# Substitutions in a Minibinder Against a Thioredoxin Family Protein

The surface covered by the binder was a mixed one: one face of a helix carrying arginine, serine, leucine and alanine, the edge of a neighbouring strand, and loops displaying methionine, lysine and tryptophan. It belonged to a thioredoxin family protein from an unclassified *Methyloversatilis*, and the sequence used may be a single domain of that protein.

Target sequence: MAKEWTVFVLCAEWCGVCRAFQPACQSFVQANPEVGLYWIDIEDEADRLGSLEVETFPTIAIARGADPVFFGPMKPDMRQIESLMNARQDKAWCSEEGGQWVRALMEAFTRSDDGKC

Starting binder, a minibinder of 69 residues: SAEEEAEKAIKAVEELAKELNAEELDIQPDGPDLTLFFIKTKKLKILIFHWVDENGPGILININKLKRR

In silico complex, binder last:
Amino acid sequence: MAKEWTVFVLCAEWCGVCRAFQPACQSFVQANPEVGLYWIDIEDEADRLGSLEVETFPTIAIARGADPVFFGPMKPDMRQIESLMNARQDKAWCSEEGGQWVRALMEAFTRSDDGKC
Amino acid sequence: SAEEEAEKAIKAVEELAKELNAEELDIQPDGPDLTLFFIKTKKLKILIFHWVDENGPGILININKLKRR
Repeated sequence: MAKEWTVFVLCAEWCGVCRAFQPACQSFVQANPEVGLYWIDIEDEADRLGSLEVETFPTIAIARGADPVFFGPMKPDMRQIESLMNARQDKAWCSEEGGQWVRALMEAFTRSDDGKC
Repeated sequence: SAEEEAEKAIKAVEELAKELNAEELDIQPDGPDLTLFFIKTKKLKILIFHWVDENGPGILININKLKRR
């Protein structure tokens, strides 16, 4: 039931780069069943996201199991996200605040599959 | 070439790590056109994405402060 990897793509529907990225995210999860991926429109989901502010789209959050791994802006390129997941790191590469946002995203979205690709 | 750009990036990041007195530097290539750099200092964790695409080389730097102590 629980996915080994969870990826959140924080975007807005008015962002052309974000809309162009979404099909690649869908293709990736179809090929990689161990990954749960959530495409989140931060304006539509503002009530669930609280004080989270995103300045750059896309912003990516990654968890392995329940543990935060990454939070920050990235190129809209699933190969770079996949490369980060495949890198052999045993520690989180995010700030304490970023890790708290990853946990909040997990709590808000993985129980109901809202936004799941 | 992507290989030449990756070599330049590696040299530059190695020099940066020295200047930051890094405790760890881990270099993770993914083909000739994507390299991830993981740098840990006493105060910072830094993740660098370096890539080469049709527009040439690109870089994105993620800097995270470690816990206050």

In the starting model, strands 1 and 2 of the binder lay along the target's helix, where Asp30 met Arg79 and Ser83, and Leu36 and Phe38 met Leu84. Strand 3 reached Trp93, Phe70, Met74 and Lys75 of the target, and strand 4 touched Phe70, Met74, Cys94 and Ser95. Structures and binding outcomes alike were computed with a model, not measured, so whether any of these designs binds is unknown. Each mutant was built from the working design, meaning the best one so far, and was compared with it.

## 1. F38Y

Phe38, in strand 2 of the binder, rested against the target's Leu84, Ala87 and Trp93. The substitution F38Y kept the aromatic ring and added a hydroxyl group. Predicted binding was weaker, and the working design stayed as it was. Tyr38 still met Trp93 and now touched Arg88, but its contacts with Leu84 and Ala87 were gone. Losing those two nonpolar neighbours probably cost more than the arginine contact returned.

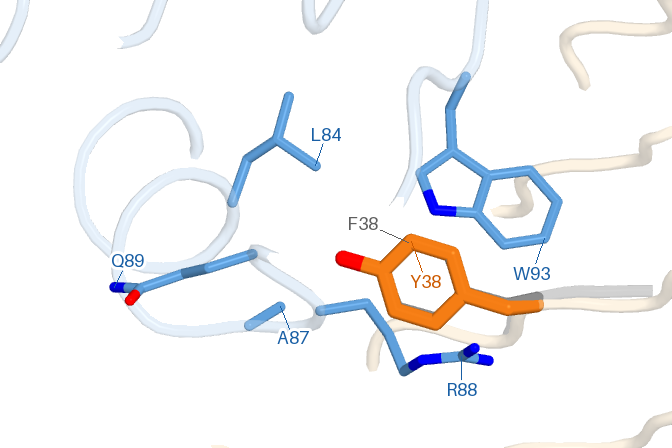
Close-up of F38Y, with the old side chain in gray, the new one in orange and target residues including Leu84, Ala87, Arg88 and Trp93 in blue. In every panel, a dashed line is a polar contact in that particular model; a bond that most other predictions lack is treated as absent in the text.

## 2. Q28Y

Gln28, in strand 1, lay against Ala87 on the target's helix. The substitution Q28Y exchanged its amide side chain for a larger, aromatic one. The modelled interaction got stronger, and Tyr28 was carried forward into the working design. It kept the contact with Ala87 and added one with the target's Asn86. The likely reason is size: the ring could cover more of the helix than glutamine did.

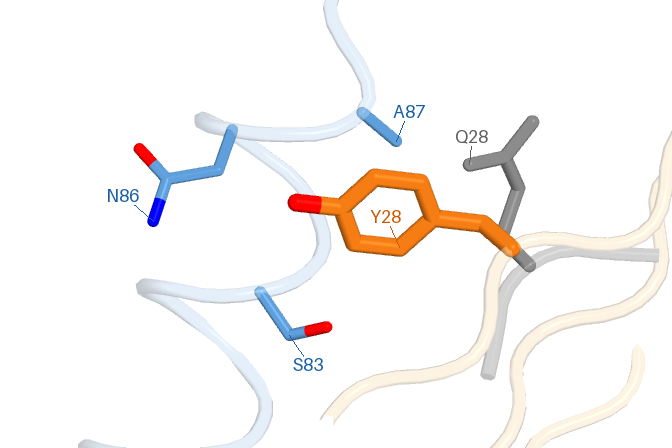
Close-up of Q28Y beside target residues Ser83, Asn86 and Ala87.

## 3. K45L

Lys45, in strand 3, made a side-chain hydrogen bond to the backbone of the target's Ala92 and lay against Trp93. K45L replaced this charged residue with a nonpolar one. The change was computed to be unfavorable, so Lys45 was retained. Leu45 still met Trp93 but could not form the hydrogen bond. Elsewhere, the binder's Asp26 lost a hydrogen bond to Gln89, Tyr28 lost Asn86, and Phe38 lost Gln89. In this setting, the contact with tryptophan apparently did not make up for those losses.

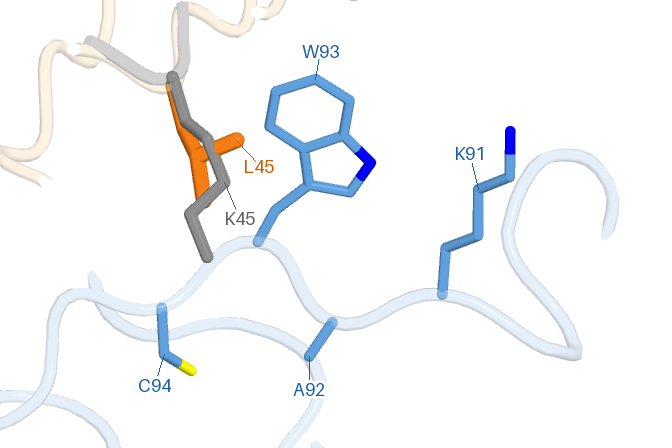
Close-up of K45L near target residues Lys91, Ala92, Trp93 and Cys94.

## 4. D33F, F49L and K67F

This mutant combined three substitutions. Asp33, in a loop, formed a salt bridge with the target's Arg79; Phe49, in strand 3, sat against Met74 and Gln80; Lys67, in a loop near the end of the chain, lay against Glu96. Computed binding went down, and none of the three was kept. Phe33 and Phe67 had no lasting contact with the target, and Leu49 kept only Gln80. Asp30 also lost its salt bridge with Arg79, although Asp26 gained one with Arg88. A phenylalanine cannot pair with arginine's charge as aspartate does, which may have contributed, but the three effects cannot be separated.

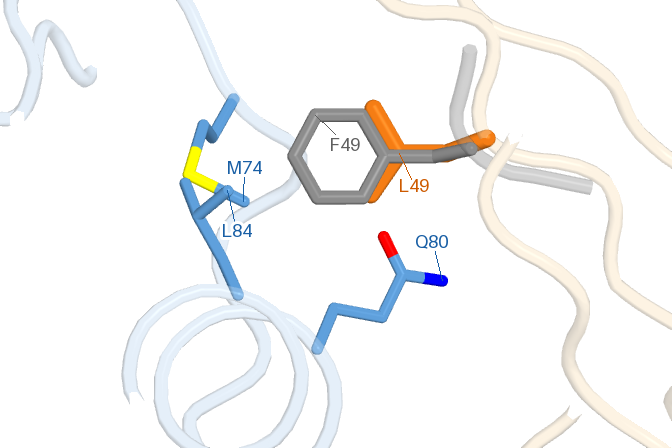
Close-up of F49L near target residues Met74, Gln80 and Leu84.

## 5. L36Y, F49L and N62D

Leu36, in strand 2, sat against the target's Ser83 and Leu84. Phe49 touched Met74 and Gln80, and Asn62, in strand 4, lay against Phe70. The substitutions L36Y, F49L and N62D were made together. Predicted binding was far weaker, and the working design was unchanged. The model did not settle on a trustworthy placement for this mutant, so no new contacts could be read and the cause remained open.

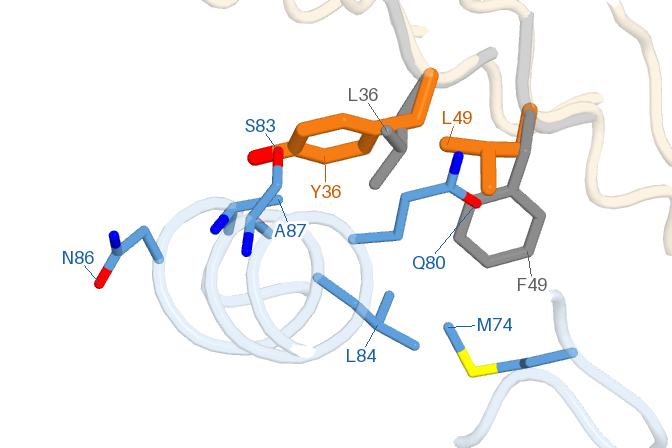
Close-up of L36Y and F49L, with the variant laid onto the earlier design's pose, near target residues including Met74, Gln80, Ser83 and Leu84.

## 6. D26T

Asp26, in strand 1, hydrogen-bonded to Gln89 of the target. D26T swapped its negative charge for a small, neutral, polar side chain. Computed binding stayed about level, and Asp26 was kept. Thr26 only grazed Gln89, which suggests that the original hydrogen bond had contributed little to the prediction.

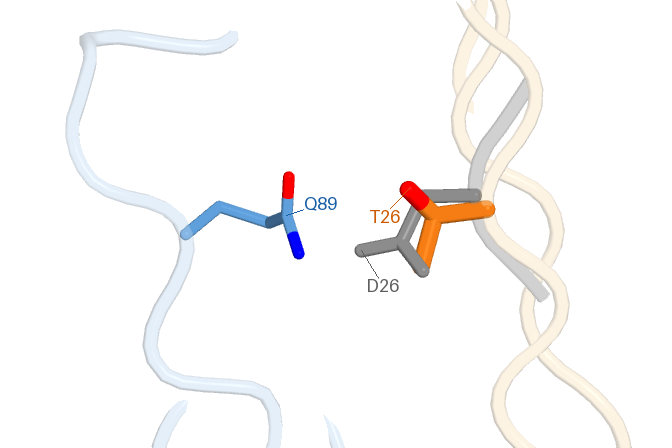
Close-up of D26T beside target residue Gln89.

## 7. Y28Q, K45V and N64H

Three contacting residues changed here. Tyr28 lay against the target's Asn86 and Ala87. Lys45 held the backbone of Ala92 and touched Trp93. Asn64, in strand 4, met Cys94 and Ser95 and hydrogen-bonded to the backbone of Ser95. With Y28Q, K45V and N64H in place, the modelled interaction got much weaker, and all three were dropped. Gln28 made only slight contact with Ala87, Val45 had no stable partner, and His64 kept Ser95 but not the hydrogen bond. Phe38 also came away from Leu84 and Ala87. The shorter, uncharged valine could not replace what lysine had done, though its share of the loss is unknown.

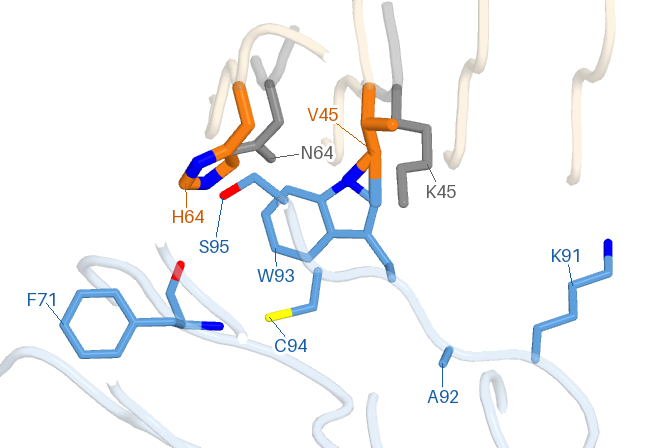
Close-up of N64H and K45V near target residues including Ala92, Trp93, Cys94 and Ser95.

## 8. D30G, F38I and L60I

Asp30, in strand 1, bound the target's Arg79 through a salt bridge and a backbone hydrogen bond, and also hydrogen-bonded to Ser83. Phe38 touched Leu84, Ala87, Gln89 and Trp93, while Leu60, in strand 4, sat against Met74. The combination of D30G, F38I and L60I was computed to be highly unfavorable and was not adopted. Gly30 had little more than a glancing contact with Ser83, and Ile38 kept only Trp93. Ile60 held Met74 and added Lys75. The losses at positions 30 and 38 were the more conspicuous, since glycine has no charge to offer Arg79, but this mutant could not rank them.

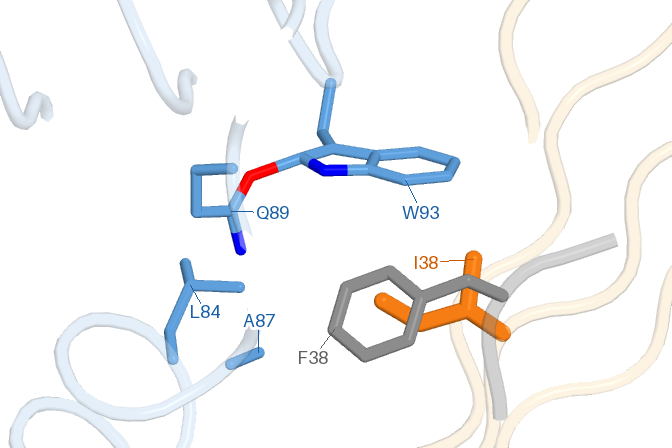
Close-up of F38I near target residues Leu84, Ala87, Gln89 and Trp93.

## 9. D26E, K45L and N55D

Asp26 hydrogen-bonded to the target's Gln89, and Lys45 to the backbone of Ala92 while touching Trp93. Asn55, in a loop, had no lasting contact with the target. D26E, K45L and N55D were introduced together. Predicted binding was stronger, and all three entered the working design alongside Tyr28. Glu26 formed a salt bridge with Arg88, Leu45 met Trp93 and Cys94, and Asp55 still touched nothing. Nearby, Phe38 gained Arg88, Lys40 gained Trp93, and Asn62 hydrogen-bonded to the backbone of Pro73, whereas Asp53 lost its salt bridge with Lys75. The pairing of opposite charges at Glu26 and Arg88 may have helped. K45L had been unfavorable alone in the earlier background, so the gain belongs to the combination.

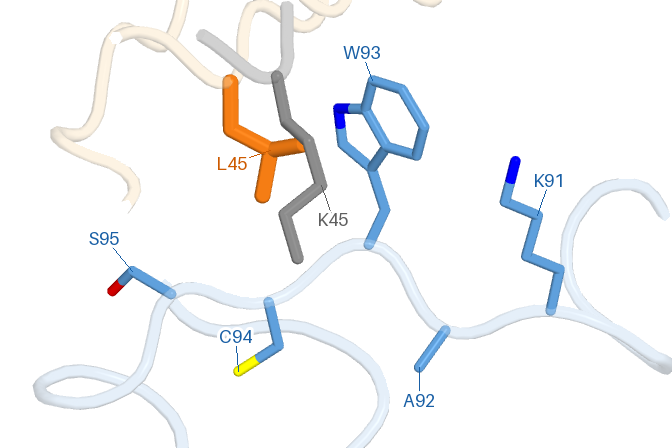
Close-up of K45L near target residues Lys91, Ala92, Trp93, Cys94 and Ser95.

## 10. E26D, Y28Q and L45K

This mutant restored three earlier residues while leaving Asp55 in place. In the working design, Glu26 paired with the target's Arg88, Tyr28 covered Asn86 and Ala87, and Leu45 met Trp93 and Cys94. With E26D, Y28Q and L45K, computed binding went down, and the working design stood. Asp26 preserved the salt bridge, and Lys45 recovered its hydrogen bond to the backbone of Ala92. Gln28, however, touched only Ala87. The smaller reach of glutamine is a plausible contributor, in line with the isolated Q28Y result, but the three reversals were not tested separately.

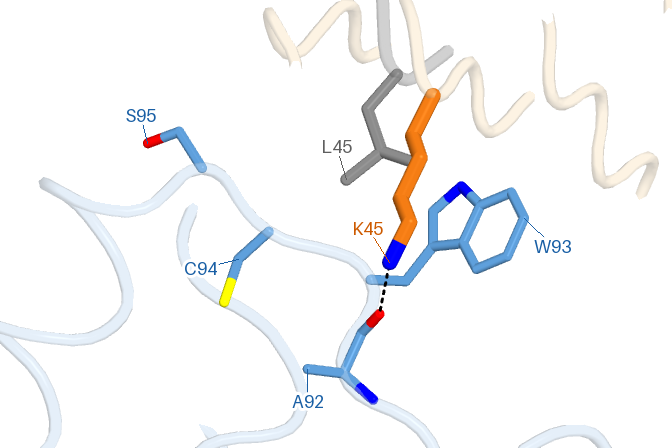
Close-up of L45K near target residues Ala92, Trp93, Cys94 and Ser95.

## 11. F38W, K40R and W51E

Phe38 touched the target's Leu84, Ala87, Arg88 and Trp93. Lys40, also in strand 2, lay against Trp93, and Trp51, in strand 3, against Lys75. After F38W, K40R and W51E, the modelled interaction was much weaker, and the original residues were retained. Trp38 met Lys91 and Trp93 but lost the other neighbours, and Arg40 had no steady contact. Glu51 gained a salt bridge with Lys75 and a hydrogen bond to Gln80, yet it also came close to Asp77, which carries the same charge. Glu26 lost its salt bridge with Arg88 as well. The bulkier tryptophan may have fitted poorly where phenylalanine had been, but the substitutions were not isolated.

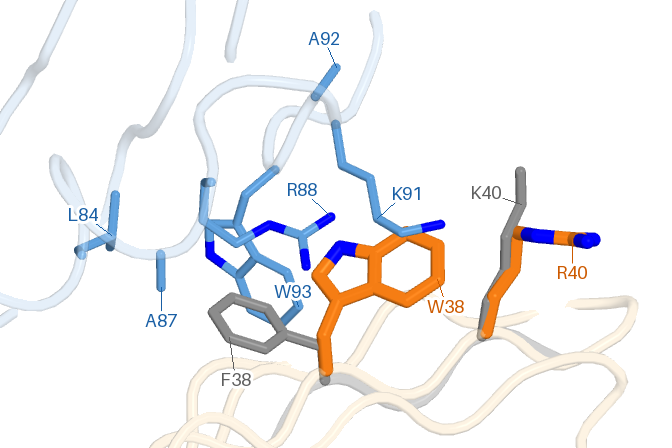
Close-up of F38W and K40R near target residues including Leu84, Ala87, Arg88 and Trp93.

## 12. L36S, I46Y and L60M

Leu36 sat against the target's Ser83 and Leu84, Ile46 in strand 3 made a backbone hydrogen bond to Trp93, and Leu60 touched Met74. The three substitutions, L36S, I46Y and L60M, were computed to be strongly unfavorable together. None was carried forward. The binder could not be placed reliably on the target, leaving no contacts from which to explain the result or to single out one residue.

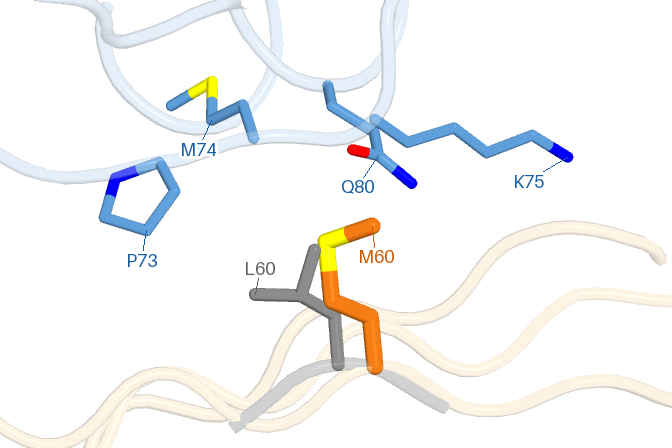
Close-up of L60M near target residues Pro73, Met74, Lys75 and Gln80.

## 13. E26D, Y28H and F49G

Glu26 paired with the target's Arg88, Tyr28 covered Asn86 and Ala87, and Phe49 lay against Met74 and Gln80. E26D, Y28H and F49G were tested as a set. Predicted binding was weaker, so the working design was kept. Asp26 again held Arg88, His28 touched only Ala87, and Gly49 had no lasting contact. Removing the whole aromatic side chain at position 49 probably left Met74 and Gln80 less covered, although the loss at position 28 may also have mattered.

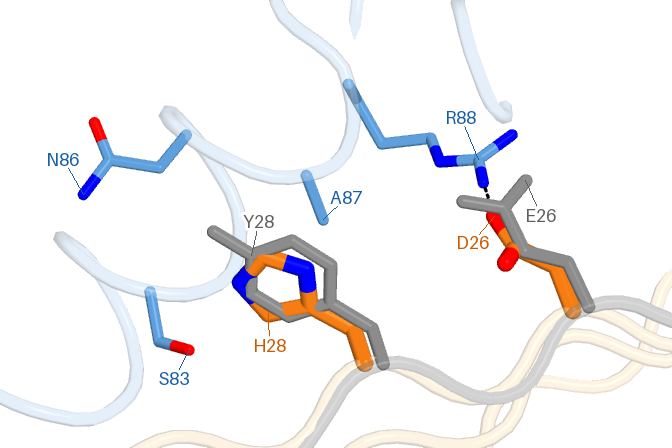
Close-up of Y28H and E26D near target residues Ser83, Asn86, Ala87 and Arg88.

## 14. L45F

Leu45 met the target's Trp93 and Cys94. The single substitution L45F put a larger, aromatic side chain in its place. Computed binding went down sharply, and Leu45 remained. Phe45 touched the same two residues, so its own contacts do not explain the result. Around it, however, Tyr28 lost Asn86, Lys40 lost Trp93, and Ile46 lost its backbone hydrogen bond to Trp93. The added bulk may have disturbed these neighbours.

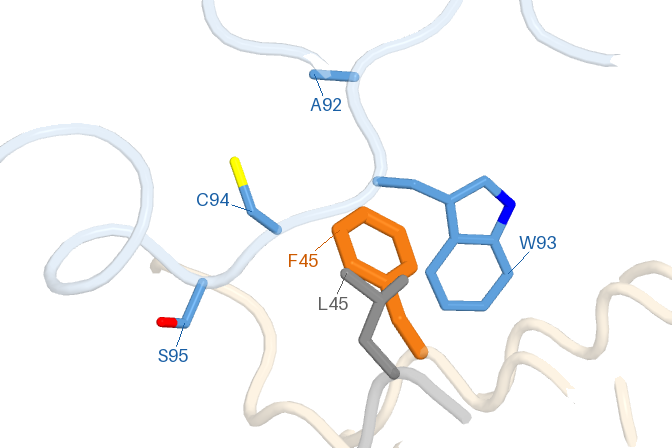
Close-up of L45F near target residues Ala92, Trp93, Cys94 and Ser95.

## 15. D30G

Asp30 joined the target's Arg79 through a salt bridge and a backbone hydrogen bond, and hydrogen-bonded to Ser83. D30G, made alone, removed its side chain. The modelled interaction got weaker, and Asp30 was kept. Gly30 made a backbone hydrogen bond to Ser83, but the salt bridge was gone, and Leu34 also lost Arg79. The missing negative charge is the simplest explanation.

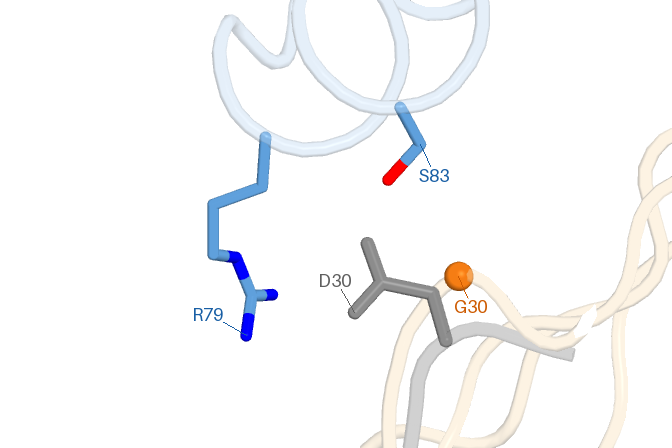
Close-up of D30G near target residues Arg79 and Ser83.

## 16. D30S, F38M and L45K

Asp30 held the target's Arg79 and Ser83, Phe38 touched Leu84, Ala87, Arg88 and Trp93, and Leu45 met Trp93 and Cys94. Combining D30S, F38M and L45K made predicted binding far weaker, and the working design did not change. Ser30 kept a backbone hydrogen bond to Arg79 but no salt bridge, Met38 kept only Trp93, and Lys45 regained the backbone of Ala92. Uncharged serine could not pair with Arg79 as aspartate had, which may account for part of the loss.

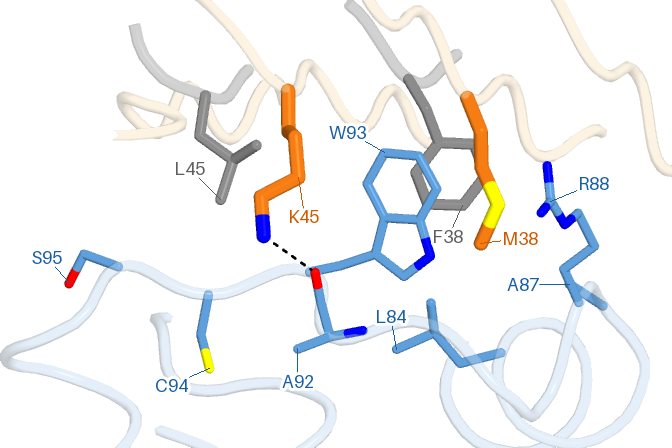
Close-up of F38M and L45K near target residues including Leu84, Ala87, Ala92 and Trp93.

## 17. D30P, L36K and L45A

The residues replaced were Asp30, bound to the target's Arg79 and Ser83; Leu36, against Ser83 and Leu84; and Leu45, against Trp93 and Cys94. With D30P, L36K and L45A together, computed binding was much lower, and the working design was retained. The model gave no dependable arrangement at the interface, so the contacts could not show which substitution mattered most.

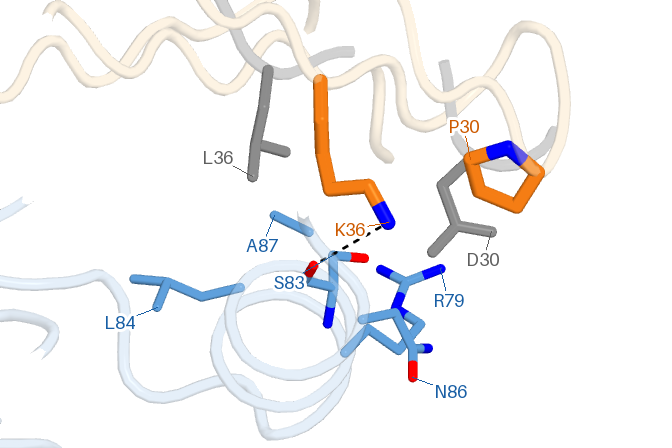
Close-up of L36K and D30P near target residues Arg79, Ser83, Leu84, Asn86 and Ala87.

## The final design

The best design overall was therefore the ninth mutant, which carried Q28Y, D26E, K45L and N55D relative to the start. Its predicted binding was stronger than that of the starting binder, and its interface was modelled with confidence.

Final binder sequence: SAEEEAEKAIKAVEELAKELNAEELEIYPDGPDLTLFFIKTKKLLILIFHWVDEDGPGILININKLKRR

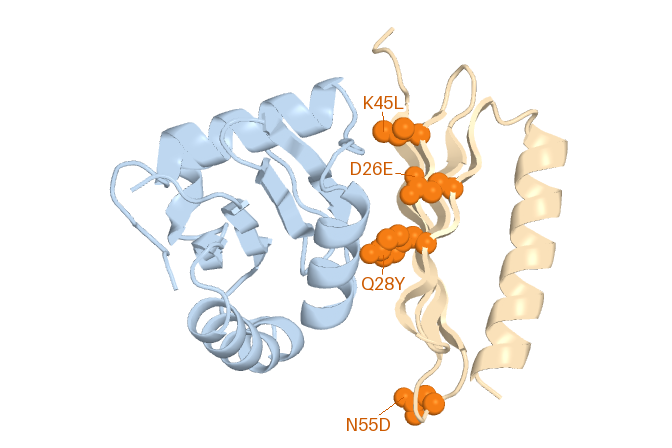
The whole final complex, with the target in pale blue, the binder in pale orange and the side chains that differ from the start as orange spheres.

## What this target wants from a binder

The predictions favor a negative charge at position 30, facing the target's Arg79 and Ser83. Glycine alone weakened the modelled interaction, and serine and proline appeared only in unfavorable combinations. At position 28 they favor tyrosine against Asn86 and Ala87: its gain was isolated, while glutamine and histidine returned only in losing sets.

Position 38 favors phenylalanine, which reached Leu84, Ala87 and Trp93 together. Tyrosine was unfavorable alone, and isoleucine, tryptophan and methionine all lost Leu84 and Ala87 in losing combinations. Leucine at position 36 also seems worth keeping, because every mutant that replaced it lost a reliable placement, though never as a single change. Phenylalanine at position 49 has similar, equally entangled support.

Position 45 depends on its surroundings. Leucine was unfavorable alone but part of the favorable trio, and phenylalanine was strongly unfavorable in the final background. Glutamate at position 26 can pair with Arg88, but aspartate did so too, and its separate value is unknown. What the predictions advise against is giving up the charge facing Arg79, trading away the nonpolar contacts around Leu84, or adding bulk beside Trp93 merely because the direct contacts look unchanged.